# Substitutions at the interface between an antibody Fv and CheW

The starting design is an antibody Fv modelled against the chemotaxis protein CheW from Rhodospirillales.

Target sequence: MAEPALKDRATAAQKTAVQAERRQFVTMTVAGQAFGLPILDVHDIVVPEKITRVPLAQPEVAGLINLRGKIVTAIDMREVLRVPPAPGGQRRVGVTVSHRGETYTLLVDAVGEVIELGADRFEANPPTLDARWRQLADGVFRLDHGLLVVLRVDRIMQIER

Starting design: VH: EVQLVESGAEVKKPGSSVKVSCKASGDFFKILVLSWVRQAPGQGLEWMGGILILYDKANYAQKFQGRVTITADESTSTAYMELSSLRSEDTAVYYCARAKLIIIGDPIYLGGLAVWGQGTTVTVSS VL: QSALTQPASVSGSLGQSVTISCTGSSSNNIGSNFVSWYQQHPGKAPNLMIYDSNRASGVSNRFSGSKSGNTASLTISGLQAEDEADYYCSSADSSYNFVFGGGTKLTVL

Predicted complex (target, then binder):
């Protein structure tokens, strides 16, 4: 397709276009680590008041919540990420996503700003990233004070549903 | 990026109320933390209160407690500040401003006021 | 009076540095608070310059903020004519108590 010289010229123009491309992420925190979801995957952010436990459900299922009359499955992201459970009494924040036509709420510790990052700064998962997190992550951005680990909703829903 | 557009200037009589709107555009309205700040002519900035929209929780400066009500309407992406029992010293420019959000959770950490509306002039005169 | 004390005015010559202080009260210590700095030109809305020692987007590296104990400082180096403005500090705690300082008029000589 592209010769080295033609590839270099075309790659320079394409690289300029890619460097102009911006990606937006909803940022969140789980057990002190920053994670991101593409803004287009996020439909709502809520503070669940009551989570109804589902007996015998997988550990990753925190329960059911009522969102404006609609029953939505709440997913415990600490369980998905295999980190210690939240301290008792910690108020959690829900990030609502869709997967295969169904709505789910991902429970996290905190939500940060929506940030915009250049697509050219996106990196593959480093080999030092937690093995479980590599299964769930699309890749990372390196920020001033740590990694932003970009999660994939489809992978979150596949693992130990 | 969030933009804030405030309602137009108001002329009010003493003893009445004023309700200033602040329409936000851009990011998720629910994660915004908005403040209301006023500035009387020739005076400094004065924080009146703010609202953590995600929690539907408003906080007020003690000076304004009982006279100010701050609310938000998610369906229109608009916040409101209502100041009652107006007096001549309430003549000021009223700004809405978005806090730079560090973390929304428990606890909540807020930075400075990063985005400001254009200001709404309220004149209280007979 | 404001819970945050700023000098009423400061001045400096072109190219010099100035520092504006912001001190909490004995009952409202700012050591654990997020302290921010704003610049306001006449007739304009304030602009965020510094939040918790970080420069806001687009702010010149001539502006820097620091905090030690109950006192925060804004330092402006290489003073320029456009730096002549009013400057406010603010403090926010984890209980959402937010206050401004009384403001400092900077005159560039």
């Amino acid at each position: 397709m592209a010769e080295p010289a033609l590839k270099d010229r075309a790659t320079a123009a394409q690289k300029t276009a890619v460097q102009a491309e911006r990606r937006q992420f909803v940022t969140m925190t789980v057990a002190g680590q920053a994670f991101g979801l593409p803004i287009l995957d996020v439909h709502d952010i809520v503070v669940p008041e009551k989570i109804t436990r589902v007996p015998l459900a997988q550990p990753e299922v925190a329960g059911l919540i009522n969102l404006r009359g609609k029953i939505v499955t709440a997913i415990d992201m600490r369980e998905v990420l295999r980190v210690p459970p939240a301290p008792g009494g910690q108020r959690r924040v829900g990030v609502t996503v869709s997967h295969r036509g169904e709505t789910y709420t991902l429970l996290v510790d905190a939500v940060g700003e929506v940030i915009e990052l250049g697509a050219d700064r996106f990196e593959a998962n480093p080999p030092t990233l937690d093995a479980r997190w590599r299964q769930l992550a699309d890749g990372v951005f390196r920020l001033d004070h740590g990694l932003l680990v970009v999660l994939r909703v489809d992978r979150i829903m596949q693992i130990e549903r | 990026e969030v933009q804030l557009v405030e309602s137009g200037a108001e002329v009010k009589k003493p003893g009445s109320s004023v309700k200033v709107s602040c329409k936000a555009s851009g990011d998720f309205f629910k994660i915004l933390v908005l403040s209301w700040v006023r500035q009387a002519p020739g005076q400094g900035l004065e924080w009146m209160g703010g609202i953590l929209i995600l929690y539907d929780k408003a906080n007020y400066a003690q000076k304004f407690q009982g006279r100010v009500t701050i609310t938000a309407d998610e369906s229109t992406s608009t916040a409101y500040m209502e100041l009652s029992s107006l007096r001549s010293e309430d003549t000021a420019v009223y700004y809405c401003a978005r806090a730079k959000l560090i973390i929304i959770g428990d606890p909540i950490y807020l930075g400075g006021l990063a985005v400001w509306g254009q200001g709404t002039t309220v004149t209280v005169s007979s | 009076q404001s819970a945050l004390t700023q000098p009423a005015s400061v001045s400096g010559s072109l190219g010099q540095s100035v520092t504006i202080s912001c001190t909490g009260s004995s009952s409202n210590n700012i050591g654990s608070n997020f302290v921010s700095w704003y610049q306001q030109h006449p007739g304009k809305a304030p602009n965020l310059m510094i939040y918790d020692s970080n420069r806001a987007s687009g702010v010149s590296n001539r502006f820097s903020g620091s905090k030690s104990g109950n006192t925060a400082s804004l330092t402006i180096s290489g003073l320029q004519a456009e730096d002549e403005a009013d400057y406010y500090c603010s403090s926010a705690d984890s209980s959402y108590n937010f206050v401004f300082g009384g403001g400092t008029k900077l005159t560039v000589l």

Numbering runs sequentially along each chain. In CDR-H1, heavy-chain Phe28 and Ile31 rest on a hydrophobic surface formed by target Val26, Ile39, Val42 and Ile45. CDR-H2 continues along the strand toward target Val47, while CDR-H3 makes backbone hydrogen bonds to target Val111 and Glu113.

All structures and effects here are computed predictions, not measurements. Each design is compared with its parent, the best design so far.

## 1. Heavy-chain K57E and L101T

Heavy-chain Lys57, in CDR-H2, has no steady contact with CheW. Heavy-chain Leu101, in CDR-H3, lies against target Glu113 and hydrogen-bonds to it through the backbone.

The predicted effect is strongly positive, and this design becomes the parent. Glu57 forms a salt bridge with target Arg91, while Thr101 keeps the backbone bond. Placing an acid near the arginine plausibly helps, though the two contributions cannot be separated.

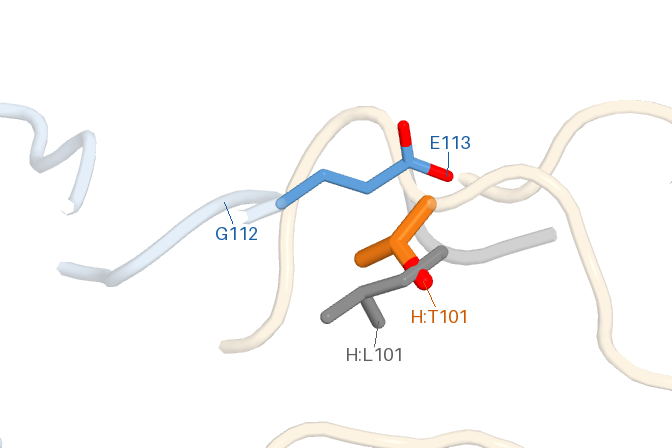
Heavy-chain L101T, with the old side chain gray, the new one orange, and target Gly112 and Glu113 blue. Dashes in these pictures mark polar contacts in a single prediction; the text counts only contacts that most of the models share.

## 2. Heavy-chain I31M and I102V

Heavy-chain Ile31 sits among target Ile45, Val111 and Glu113, while Ile102 of CDR-H3 grazes target Gly112.

The pair has a negative predicted effect. Met31 exchanges target Val111 for Val114, Val102 makes only faint contact, and heavy-chain Phe28 loses target Ile45. Flexible methionine may fill this space less well than branched isoleucine.

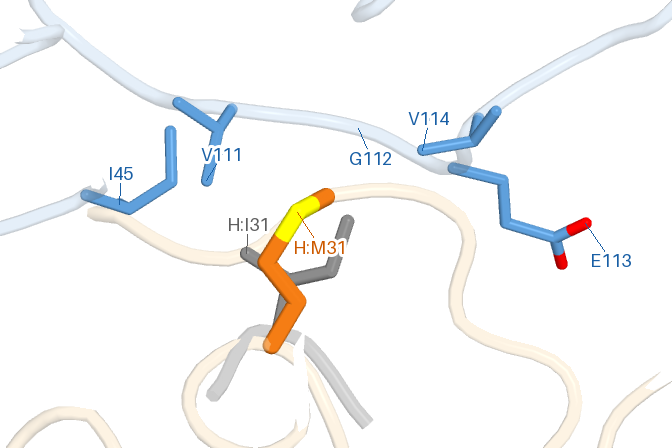
Heavy-chain I31M beside target Ile45, Val111, Glu113 and Val114.

## 3. Heavy-chain L54Y and T101N

In CDR-H2, heavy-chain Leu54 nestles against target Ile45, Val47 and Val93. Heavy-chain Thr101 supplies a backbone bond to target Glu113.

Here the predicted effect is strongly negative. The Fv cannot be placed reliably, so its new contacts are unknown. Tyrosine may be too large for the aliphatic patch, or asparagine may alter the CDR-H3 backbone.

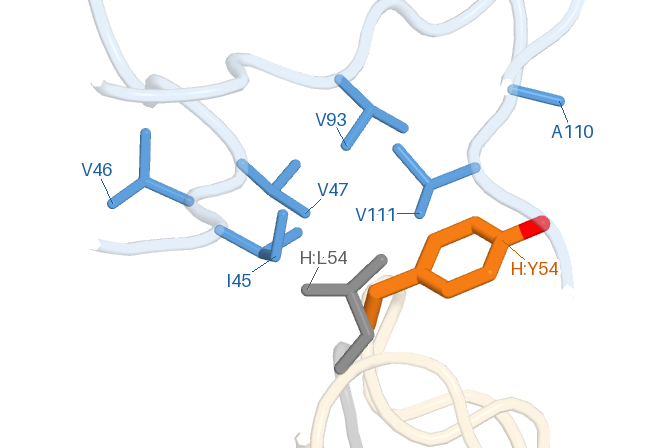
Heavy-chain L54Y among target Ile45, Val46, Val47 and Val93.

## 4. Heavy-chain I31Q and K100R

Heavy-chain Ile31 touches target Ile45, Val111 and Glu113, and Lys100 of CDR-H3 forms a salt bridge with that same glutamate.

A large negative effect is predicted, with no dependable binding orientation. Arginine preserves the charge, which casts suspicion on the polar glutamine in a largely hydrophobic site, but arginine's bulkier tip could also matter.

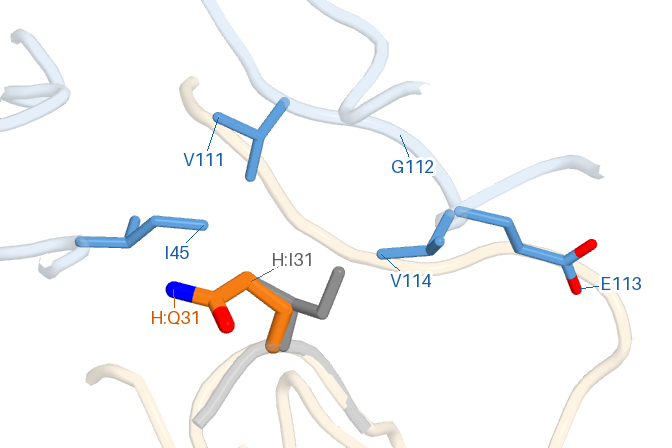
Heavy-chain I31Q laid onto the parent's pose, near target Ile45, Val111 and Glu113.

## 5. Heavy-chain Y55D and D106H

Heavy-chain Tyr55, in CDR-H2, leans on target Val47 and Arg91. Heavy-chain Asp106, in CDR-H3, just reaches target Gln90.

The predicted effect is strongly negative, and the geometry of the complex becomes uncertain. A likely cost is the aromatic ring, since aspartate could pair with the arginine but offers little surface to the valine.

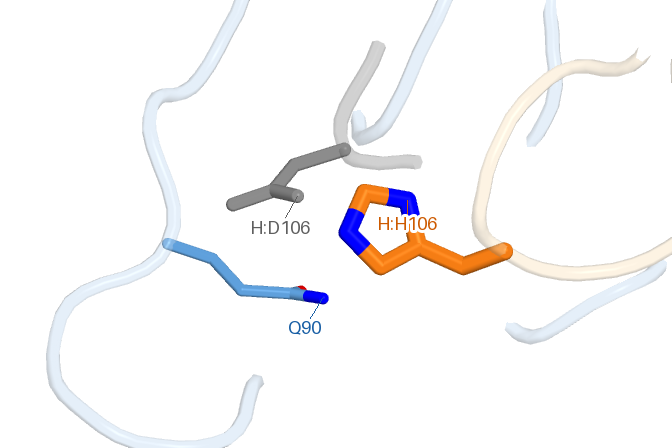
Heavy-chain D106H laid onto the parent's pose, beside target Gln90.

## 6. Heavy-chain I31S and G105F

Heavy-chain Ile31 spans the target strands carrying Ile45 and Val111, while Gly105 of CDR-H3 brushes target Asp109 and Ala110.

Together the substitutions have a strongly negative predicted effect, leaving no trustworthy pose. Small, polar serine probably gives up hydrophobic packing, and phenylalanine may crowd the loop.

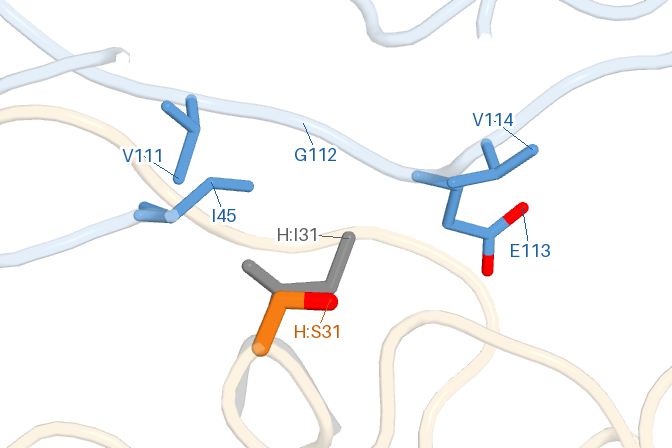
Heavy-chain I31S superimposed on the parent's pose, with target Ile45, Val111 and Glu113.

## 7. Heavy-chain D27L and K30Y

Both positions lie in CDR-H1. Heavy-chain Asp27 lightly contacts target Gln24 and Val114. Heavy-chain Lys30 forms a salt bridge with target Asp44 and a hydrogen bond to the backbone of target Ile45.

The effect is predicted to be strongly negative, and the Fv's placement is unresolved. Tyrosine cannot replace the salt bridge, which suggests a cause without excluding a cost from leucine.

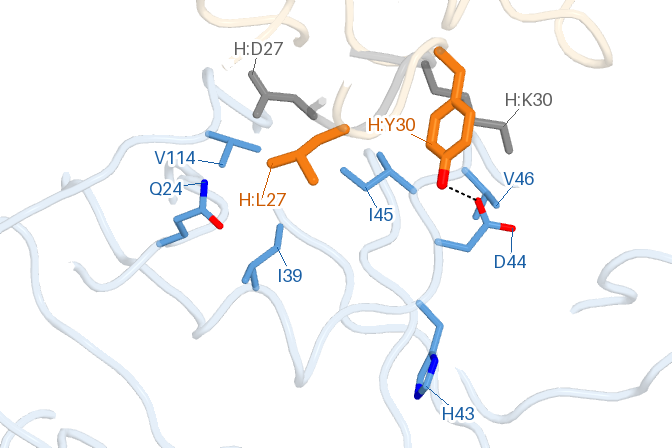
Heavy-chain K30Y and D27L near target Gln24, Asp44, Ile45 and Val114.

## 8. Heavy-chain Y55T and D106S

The ring of heavy-chain Tyr55 covers target Val47 and Arg91, whereas heavy-chain Asp106 only skims target Gln90.

Prediction gives a large negative effect and no reliable arrangement of the partners. As in design 5, losing the ring is a reasonable explanation, although both designs also replace Asp106.

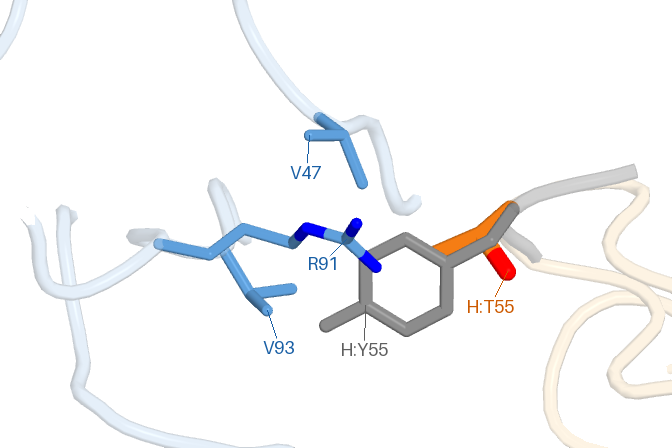
Heavy-chain Y55T with target Val47, Arg91 and Val93.

## 9. Heavy-chain F28W and K100E

Heavy-chain Phe28 fits against target Val26, Ile39, Val42 and Ile45, and heavy-chain Lys100 pairs with target Glu113.

The predicted effect is negative. Trp28 keeps target Val42 and Ile45 but trades Val26 and Ile39 for the more polar His43 and Asp44. Glu100 loses the salt bridge and scarcely meets target Glu113. Both poorer ring fit and charge repulsion may contribute.

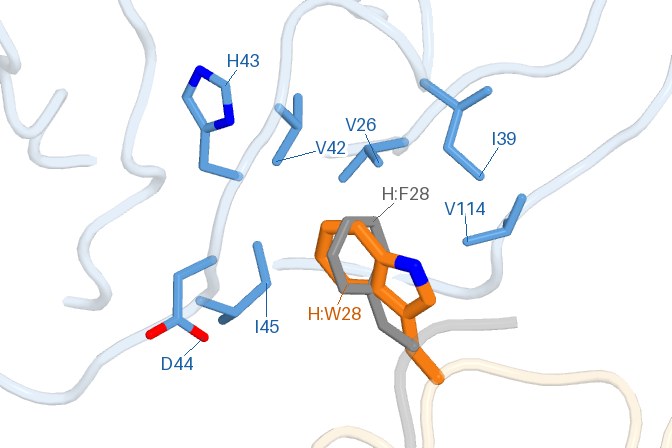
Heavy-chain F28W amid target Val26, Ile39, Val42, His43, Asp44 and Ile45.

## 10. Heavy-chain K100R and T101D

Heavy-chain Lys100 and Thr101 both engage target Glu113, by salt bridge and backbone hydrogen bond respectively.

Changing them has a strongly negative predicted effect, and the pose is too uncertain to interpret. Asp101 may repel the glutamate. However, K100R also appears in design 4, so positive charge alone may not suffice at position 100.

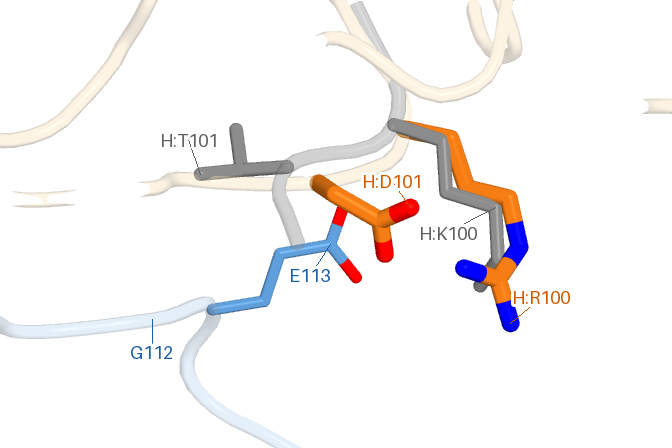
Heavy-chain T101D and K100R laid onto the parent's pose, beside target Gly112 and Glu113.

## 11. Heavy-chain G105N and Y109R

Within CDR-H3, heavy-chain Gly105 makes glancing contact with target Asp109 and Ala110, and heavy-chain Tyr109 has no steady partner on CheW.

The predicted effect is positive, and both substitutions join K57E and L101T in the new parent. Their own contacts do not explain the gain, as Asn105 merely grazes target Gly32 and Arg109 makes no consistent contact.

Elsewhere, heavy-chain Ile104 now meets target Gly146, light-chain Asp52 hydrogen-bonds to target His145, and light-chain Asn54 rests against target Asp144. The substitutions may act indirectly, settling the Fv against this target loop.

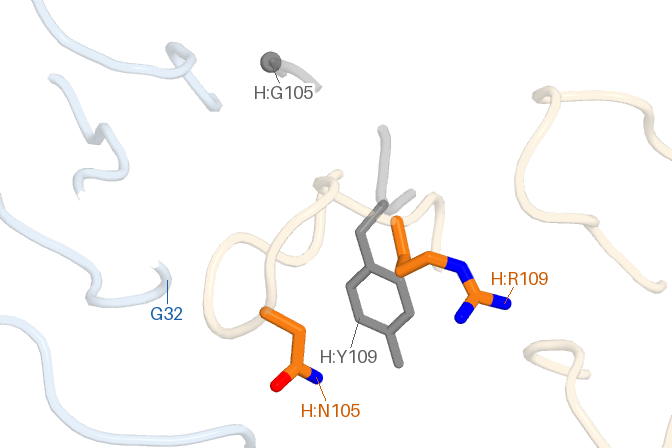
Heavy-chain G105N and Y109R with target Gly32, the old binder laid onto the new pose.

## 12. Heavy-chain D27G and I102V

In this parent, heavy-chain Asp27 lies against target Ile39, and heavy-chain Ile102 against target His145.

A negative effect is predicted. Gly27 loses the contact and may loosen CDR-H1. Val102 still reaches target His145, but it also occurs in design 2, so the shorter side chain may carry its own cost.

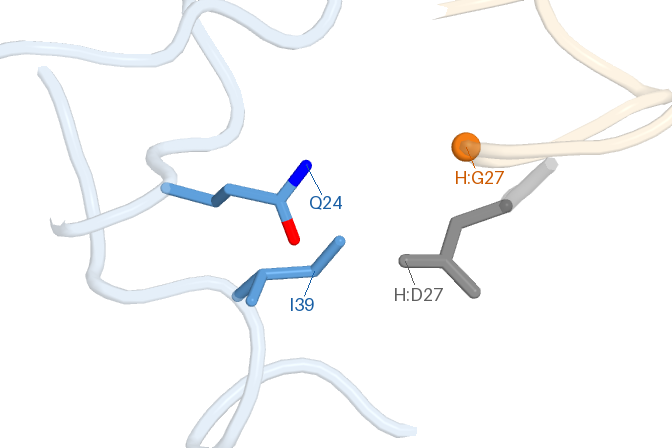
Heavy-chain D27G near target Gln24 and Ile39.

## 13. Heavy-chain I31V and light-chain Y51N

Heavy-chain Ile31 contacts target Ile45, Val111 and Glu113. Light-chain Tyr51, a framework residue, hydrogen-bonds to target Asp144 and rests on target His145.

The predicted effect is large and negative. Val31 retains only target Ile45, and Asn51 has no steady contact. Light-chain Asp52 and Asn54 lose their hydrogen bonds to target His145, and heavy-chain Ile104 leaves target Gly146. The shorter side chains appear to loosen two separate parts of the interface.

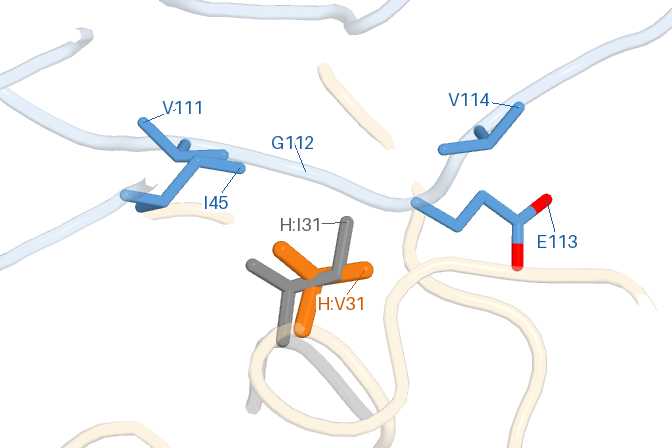
Heavy-chain I31V beside target Ile45, Val111 and Glu113.

## 14. Heavy-chain F28G and I103Y

Heavy-chain Phe28 covers target Val26, Ile39, Val42 and Ile45, while Ile103 of CDR-H3 touches target Thr27 and Ala34.

This combination has a strongly negative predicted effect. Tyr103 adds packing with target Thr29 and Gly112, plus hydrogen bonds to target Thr27 and the Glu113 backbone. Yet Gly28 only brushes target Val114, heavy-chain Thr101 loses its bond to the Glu113 backbone, and heavy-chain Ile104 loses target Gly146. Uncovering the hydrophobic patch probably outweighs any gain, though tyrosine may itself displace its neighbours.

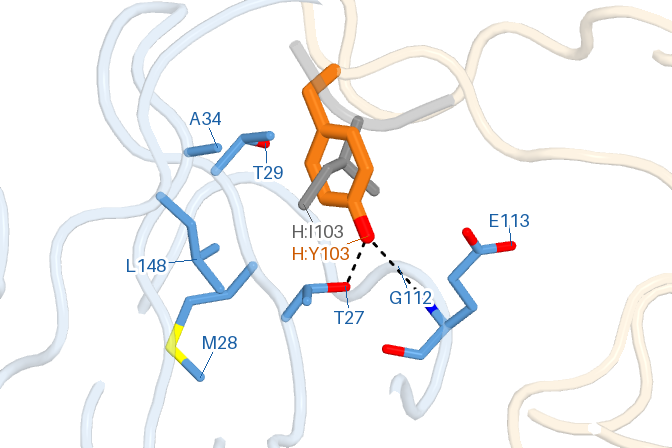
Heavy-chain I103Y among target Thr27, Thr29, Ala34, Gly112 and Glu113.

## The best design and what CheW favors

Design 11 is best overall, carrying heavy-chain K57E, L101T, G105N and Y109R. Their predicted effect relative to the start is strongly positive, and the interface is modelled with confidence.

Final design: VH: EVQLVESGAEVKKPGSSVKVSCKASGDFFKILVLSWVRQAPGQGLEWMGGILILYDEANYAQKFQGRVTITADESTSTAYMELSSLRSEDTAVYYCARAKTIIINDPIRLGGLAVWGQGTTVTVSS VL: QSALTQPASVSGSLGQSVTISCTGSSSNNIGSNFVSWYQQHPGKAPNLMIYDSNRASGVSNRFSGSKSGNTASLTISGLQAEDEADYYCSSADSSYNFVFGGGTKLTVL

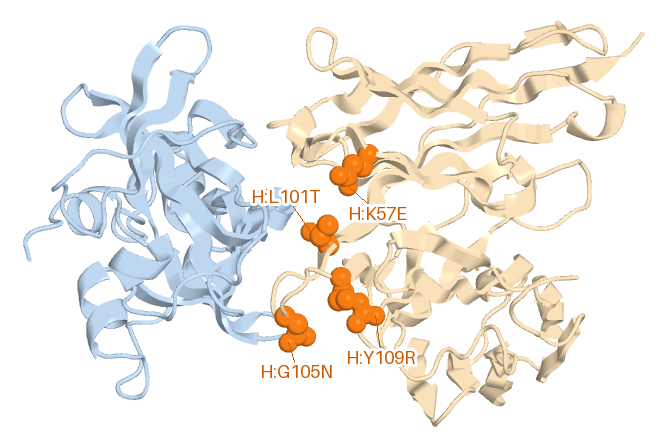
The final complex, with CheW pale blue, the Fv pale orange, and side chains that differ from the start as orange spheres.

Because substitutions come in pairs, preferences at single positions remain inferences. The predictions favor a hydrophobic heavy-chain core: phenylalanine at 28 against target Val26, Ile39 and Val42, isoleucine at 31 between target Ile45 and Val111, and leucine at 54 with an aromatic ring at 55 around target Val47.

Around this core they favor complementary charges, with heavy-chain Lys30 facing target Asp44, heavy-chain Glu57 facing target Arg91, and heavy-chain Arg98 and Lys100 facing target Glu113. Heavy-chain Thr101 adds hydrogen bonds to that glutamate. The target loop from Asp144 to Gly146 takes packing from heavy-chain Ile102 and Ile104 and hydrogen bonds from light-chain Tyr51, Asp52 and Asn54.

The predictions disfavor shrinking or enlarging the core side chains, making them polar, breaking the salt bridges, or placing acids beside target Glu113.